The target is a PCI domain-containing protein from Candidatus Lokiarchaeota archaeon.

Target sequence: MNIEEFIKQLNKAQDLMSQEKYKEAIVLLEELKEIDKETNLNYNLTHRLYQLSSNCQSLYNQKIILMHINEISKNSTSLTLQKLNQILKDEFKINLEEKILVREIELLILRGLLSCRIEDNKILF

Starting nanobody, numbered sequentially along the chain: QVQLVESGGGSVQAGGSLRLSCAASGKTNGIQYMGWFRQAPGKEREGVAALEATFLLTYYADSVKGRFTVSLDNAKNTVYLQMNSLKPEDTALYYCAALDDNGGDDDDDSSKLYWGQGTQVTVSA

Predicted complex (target, then binder):
């Protein structure tokens, strides 16, 4: 794969992300990571690839978190970060550091998808 | 430490346009996302539009899609909200938010949301 085609595939992954097709984007980005290991075409392309992959994984995590928070908020006024992280691990095999979980929740708030706040390691609805 | 200053609010007739600005200052090197929220009297704060600064990914509330456009001037650390085809239901206090991945406090590497003071938008019938 040449540089032009590699850029085209990165653009395709970004377009999939804009359509909220995160699982498809992750598959493509993982394929591109394997190609990059063998070809190592360009440091800037490698950097863009890993930034885009990180962003895409974050958006996927946010989708899953939002689904669970919406369900829990029906029956509770709060939820500890540790409890939420345990649910993500047990049910979705998503293993996050607590600071990363906080970041995902803050992004959901910033995106207007979640109406809560975080205080003292608790999410308050 | 990040300070956010909004400007561009005012009064306009329905169907009119306004452009809001939010300038970020201080330790801005960790800002990865900026967004706009609004709150009408007696209602919950809602997200309006947000922008991811690295890949320029944009997010919009359904109620404003096609009418509002968020954009970024990286040289000025300023995010804009172009509001077209304004309706009376768009009347609210609009405020800027930014997510700083460097934690916001000097000794904390967790992310933090920063909020502006807000700018009033009033749309008369």
């Amino acid at each position: 794969m040449n540089i032009e085609e590699f850029i085209k595939q990165l653009n395709k992954a970004q377009d999939l992300m804009s359509q909220e097709k995160y699982k498809e984007a992750i598959v493509l980005l993982e394929e591109l990571k394997e190609i990059d290991k063998e070809t190592n075409l360009n440091y800037n392309l490698t950097h863009r690839l890993y930034q885009l992959s990180s962003n895409c994984q974050s958006l996927y995590n946010q989708k899953i978190i939002l689904m669970h928070i919406n369900e829990i908020s029906k029956n509770s006024t709060s939820l500890t970060l540790q409890k939420l992280n345990q649910i993500l691990k047990d049910e979705f095999k998503i293993n996050l550091e607590e600071k990363i979980l906080v970041r995902e929740i803050e992004l959901l708030i910033l995106r207007g998808l979640l109406s809560c706040r975080i205080e003292d390691n608790k999410i308050l609805f | 430490q990040v300070q956010l200053v909004e400007s561009g609010g005012g009064s306009v007739q329905a169907g009119g346009s306004l452009r809001l600005s939010c300038a970020a200052s201080g330790k801005t090197n960790g800002i990865q996302y900026m967004g706009w929220f609004r709150q009408a009297p007696g209602k919950e704060r809602e997200g309006v539009a947000a922008l991811e600064a690295t890949f320029l990914l944009t997010y919009y509330a359904d109620s404003v899609k096609g009418r509002f456009t968020v954009s970024l001037d990286n040289a000025k650390n300023t995010v804009y909200l172009q509001m077209n085809s304004l309706k009376p239901e768009d009347t609210a206090l609009y405020y800027c938010a930014a997510l700083d991945d460097n934690g916001g406090d000097d000794d904390d590497d967790s992310s933090k949301l920063y909020w502006g003071q807000g700018t009033q938008v009033t749309v008369s019938a």

Every structure here is predicted, and every verdict on binding is computed from those structures rather than measured.

What does Asp101Ser do in the binder's CDR3, where the aspartate rests against target Arg103 and forms a salt bridge with it? The variant is less likely to bind, by the model, and the starting design remains the baseline. No reliable pose emerges, so the serine's contacts are unknown. The probable cost is the charge pair, which a short, neutral side chain cannot supply.

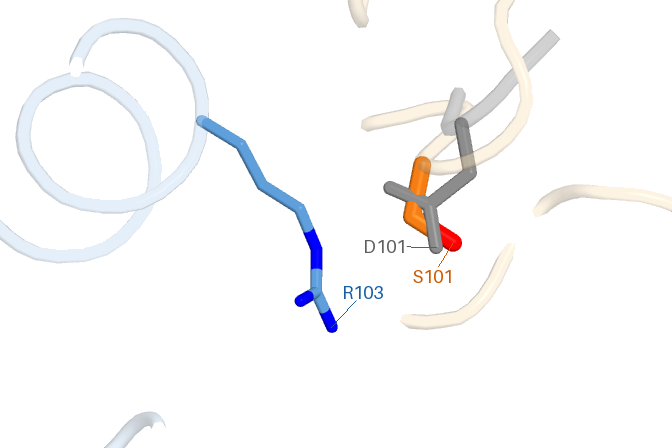
Asp101Ser is shown beside target Arg103, with the old side chain in gray, the new one in orange and the target in blue. Only one of the repeated predictions is pictured each time, with dashes for its possible hydrogen bonds; the discussion ignores those that don't recur across predictions.

Phe55 in the binder's CDR2 lies against target Gln14, Gln51, Leu52 and Asn55, so how does Phe55Asp fare? The modelled interface deteriorates, and the change is dropped. The binder can no longer be placed with confidence. Although much of this patch is polar, it seems to suit a broad ring better than a small carboxylate that is costly to remove from water.

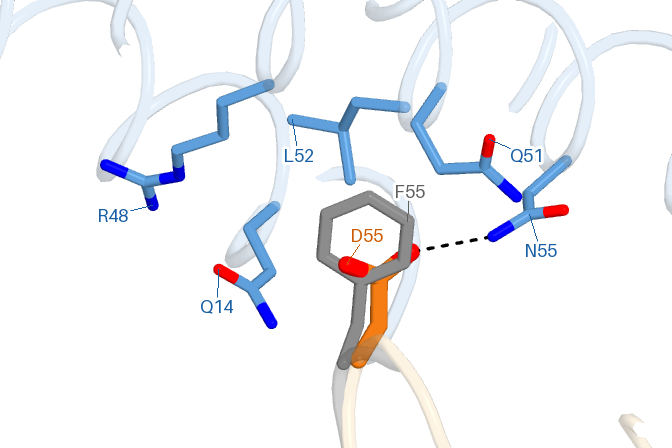
Phe55Asp is shown with target Gln14, Arg48, Gln51, Leu52 and Asn55.

What follows from Ser110Leu, at a binder CDR3 position that only grazes target Lys99? The modelled interface improves greatly, and this variant becomes the baseline. The leucine sits against target Lys99 and Val102. Its branched hydrocarbon probably covers the valine and the nonpolar stem of the lysine, a surface that serine is too small and polar to use.

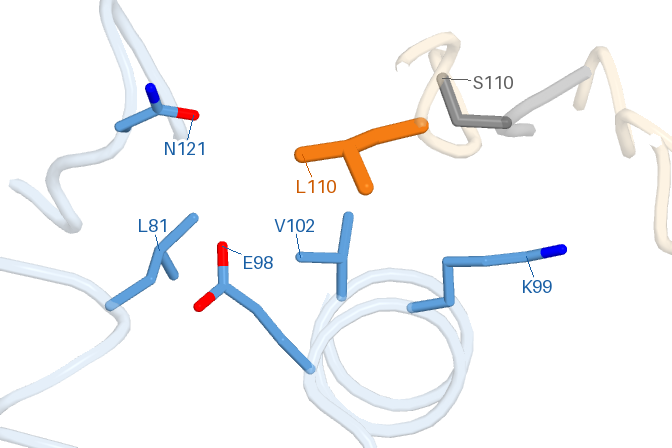
Ser110Leu is shown with target Leu81, Glu98, Lys99, Val102 and Asn121.

Binder Leu57, in CDR2, makes only slight contact with target Asn55 and Leu59. How does the design respond to Leu57Asn? It becomes far less likely to bind, by the model, so leucine stays. The variant has no dependable pose, and the leucine's light contacts hardly explain so large a loss. Since the two residues are similar in size, nonpolar character may be what matters.

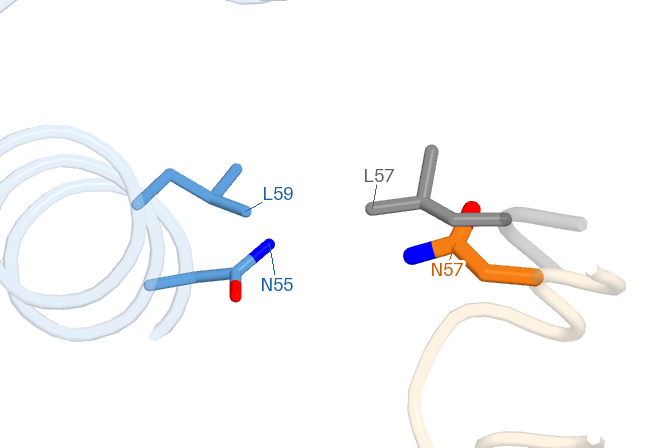
Leu57Asn is shown near target Asn55 and Leu59.

What is the effect of Asn102Leu, which replaces a binder CDR3 residue with no consistent target partner? The modelled interface is about as good as before, and the baseline stands. The leucine finds no partner either, which likely leaves its hydrophobic surface unused. A backbone hydrogen bond appears between binder Asp107 and target Lys99, without evident benefit.

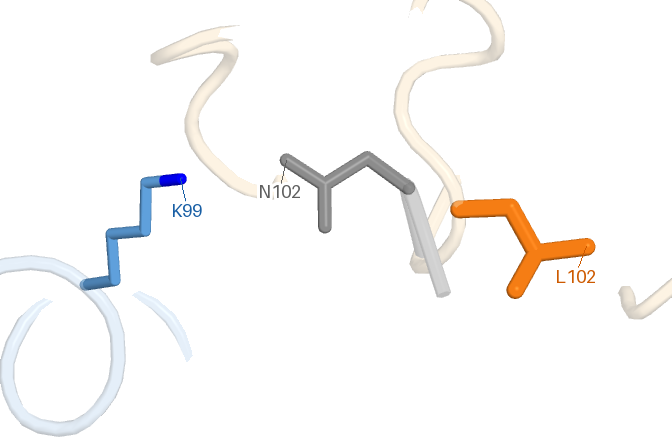
Asn102Leu is shown with target Lys99.

In the baseline, binder Ser111 of CDR3 leans on target Arg103. What does Ser111Thr bring? The modelled interface deteriorates sharply, and serine is retained. Threonine touches target Arg103 and Glu106, while binder Phe55 gains a backbone hydrogen bond to target Gln14 and contact with target Arg48. These additions do not account for the loss. One possibility is that branching so near the backbone strains the loop.

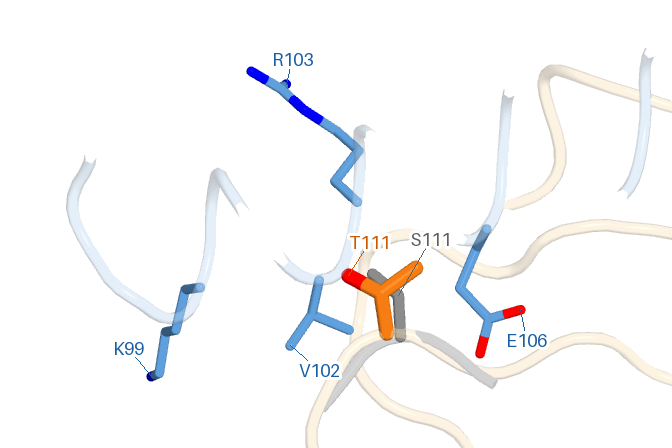
Ser111Thr is shown with target Lys99, Val102, Arg103 and Glu106.

What happens when Asp101Gly and Leu110Phe enter the binder's CDR3 together, replacing the salt bridge partner of target Arg103 and the leucine on target Lys99 and Val102? By the model, binding becomes much less likely, and neither change is kept. The pose is too uncertain to assign contacts. Losing the charge would fit the Asp101Ser result, but a looser loop or an oversized ring could also contribute, and this step cannot separate them.

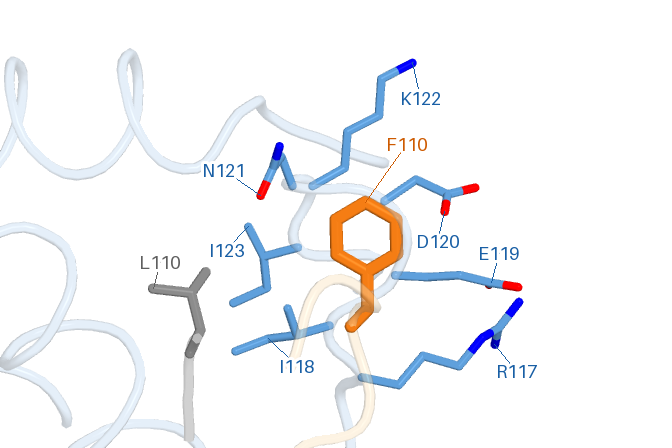
Leu110Phe is shown with the variant laid onto the earlier design's pose, alongside target Arg117 through Ile123.

Binder Tyr33, in CDR1, contacts target Leu107 and Leu110, while binder Asp109, in CDR3, has no lasting contact. How do Tyr33His and Asp109Glu fare as a pair? The modelled interface improves, and both join the baseline. Histidine meets the same two leucines, glutamate has no steady partner, and binder Phe37 loses contact with target Ile109. The contacts offer no clear explanation, and neither change can be credited alone.

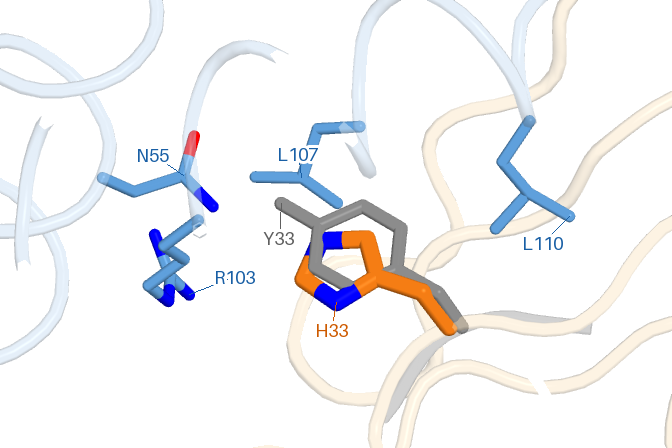
Tyr33His is shown with target Asn55, Arg103, Leu107 and Leu110.

What comes of Thr54Ile in the binder's CDR2, where threonine just brushes target Gln51? The design is about as likely to bind as before, by the model, and the change is not adopted. Isoleucine makes fuller contact with Gln51, but a hydrocarbon against this polar side chain presumably earns little.

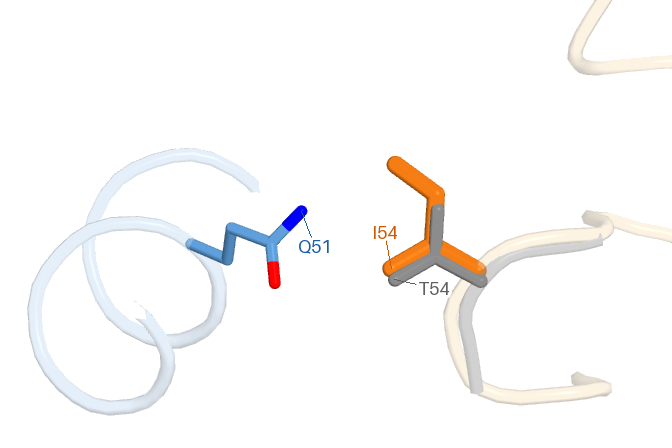
Thr54Ile is shown beside target Gln51.

Back at binder Leu57, with its light touch on target Asn55 and Leu59, what does Leu57Phe do? This variant is more likely to bind, by the model, and takes over as the baseline. The ring settles against a different patch, target Gln14, Met17 and Ser18. Aromatic rings pair well with methionine, and a preference for nonpolar bulk would explain both this gain and the loss with asparagine.

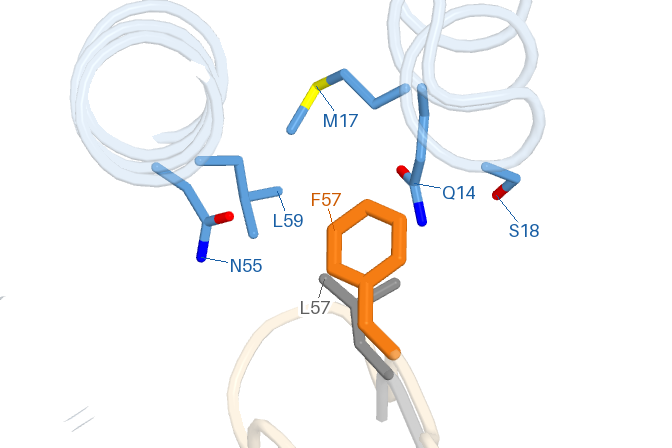
Leu57Phe is shown with target Gln14, Met17, Ser18, Asn55 and Leu59.

Binder Ala97, at the base of CDR3, scarcely reaches target Leu110. How does Ala97Ser turn out? The modelled interface holds roughly level, and alanine stays. Serine makes the same marginal contact, so its hydroxyl appears to offer the target nothing.

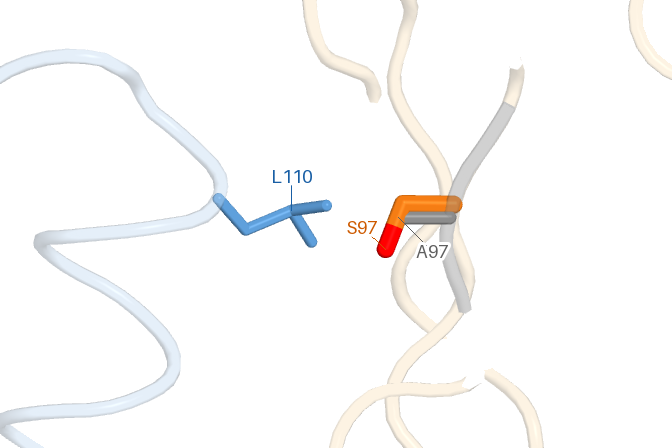
Ala97Ser is shown near target Leu110.

What about Met34Tyr in the binder's CDR1, another position at the fringe of target Leu110? By the model, the likelihood of binding hardly moves, and the baseline is kept. Tyrosine also only skims that leucine, suggesting that its bulk does not reach the interface. Elsewhere, binder Ser111 gains a hydrogen bond to target Glu106, and binder Ala50 loses contact with target Leu110.

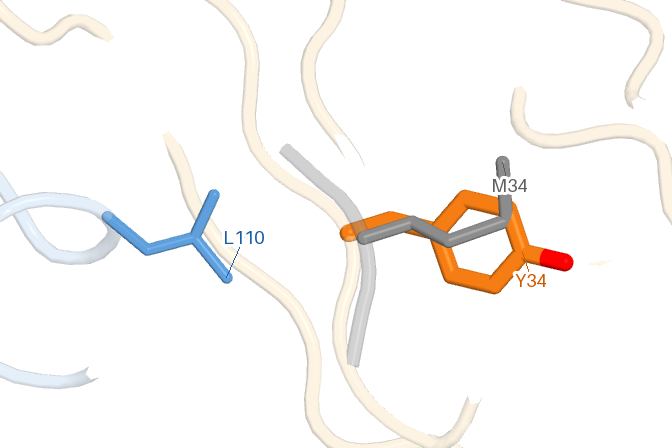
Met34Tyr is shown near target Leu110.

Binder Glu109 of CDR3 now makes glancing contact with target Lys99, so what does Glu109Trp do? The modelled interface is essentially no better or worse, and glutamate remains. Tryptophan finds no stable contact, which suggests that this side chain contributes little directly. Binder Ser111 again gains its hydrogen bond to target Glu106, while binder Ala50 parts from target Leu110 and binder Leu110 from target Val102.

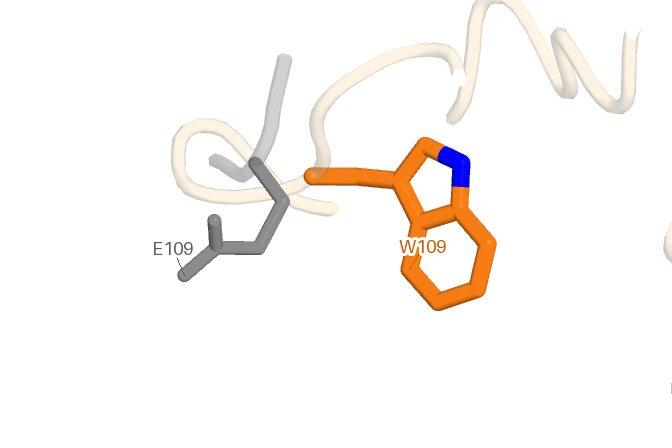
Glu109Trp is shown with no target residue close enough to draw.

Binder Glu52, in CDR2, lightly meets target Asn55, and binder Leu110 covers target Lys99 and Val102. What results from combining Glu52Tyr and Leu110Tyr? The modelled interface deteriorates, and both are discarded. Tyr52 lies against target Leu59 and Arg111. Tyr110 keeps the leucine's partners and adds packing and a hydrogen bond with target Glu98, and binder Ala53 reaches target Asn55. However, binder Phe55 loses its contacts with target Gln14 and Gln51, including its backbone hydrogen bond to Gln14. That disturbance may outweigh the gains, though neither tyrosine can be singled out.

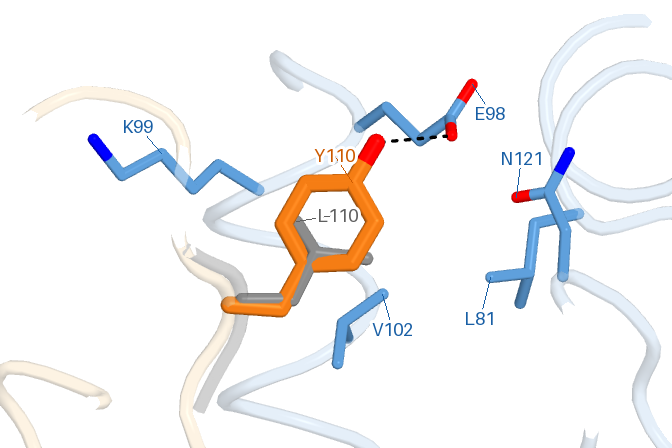
Leu110Tyr is shown with target Leu81, Glu98, Lys99, Val102 and Asn121.

How does the binder respond to Phe55Ala, when the phenylalanine contacts target Gln14, Gln51, Leu52 and Asn55 and has a backbone hydrogen bond to Gln14? It is far less likely to bind, by the model, and the ring is retained. Alanine holds none of those contacts steadily. Together with Phe55Asp, this suggests that the large ring anchors CDR2.

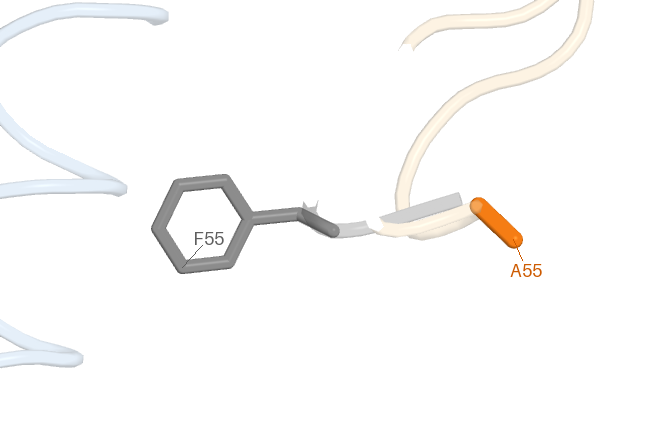
Phe55Ala is shown with the old binder laid onto the new pose and no target residue near enough to draw.

The best design overall carries Tyr33His, Leu57Phe, Asp109Glu and Ser110Leu. Its interface is confidently predicted, and by the model it is far more likely to bind than the starting nanobody.

Its sequence is: QVQLVESGGGSVQAGGSLRLSCAASGKTNGIQHMGWFRQAPGKEREGVAALEATFLFTYYADSVKGRFTVSLDNAKNTVYLQMNSLKPEDTALYYCAALDDNGGDDDDELSKLYWGQGTQVTVSA

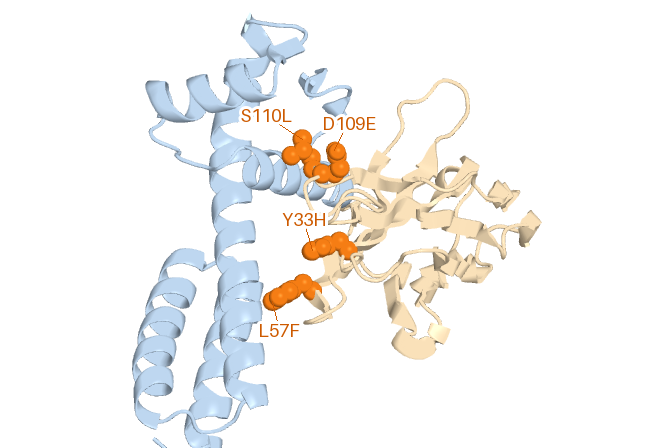
The whole final complex is shown with the target in pale blue, the binder in pale orange and the side chains that differ from the start as orange spheres.

Against this target, the predictions favor two aromatic residues in the binder's CDR2: Phe55 on target Gln14, Gln51, Leu52 and Asn55, and Phe57 on target Gln14, Met17 and Ser18. In CDR3 they favor the negative charge of Asp101 and the small Ser111, both beside target Arg103, and an aliphatic Leu110 over target Lys99 and Val102. Binder His33, Phe37, Ala50, Tyr59, Leu99 and Leu113 complete the interface along the target helix from Glu106 to Arg111, although of these only position 33 is varied, and never alone.

The predictions argue against small side chains at binder position 55, polar asparagine at 57, loss of the charge at 101 and threonine at 111. Aromatic residues at binder position 110 are doubtful, since both appear only in unfavorable pairs of changes. Extra hydrophobic bulk at binder positions 34, 54, 102 and 109 brings no predicted gain, and new contacts seem a poor trade when they loosen the hold of Phe55.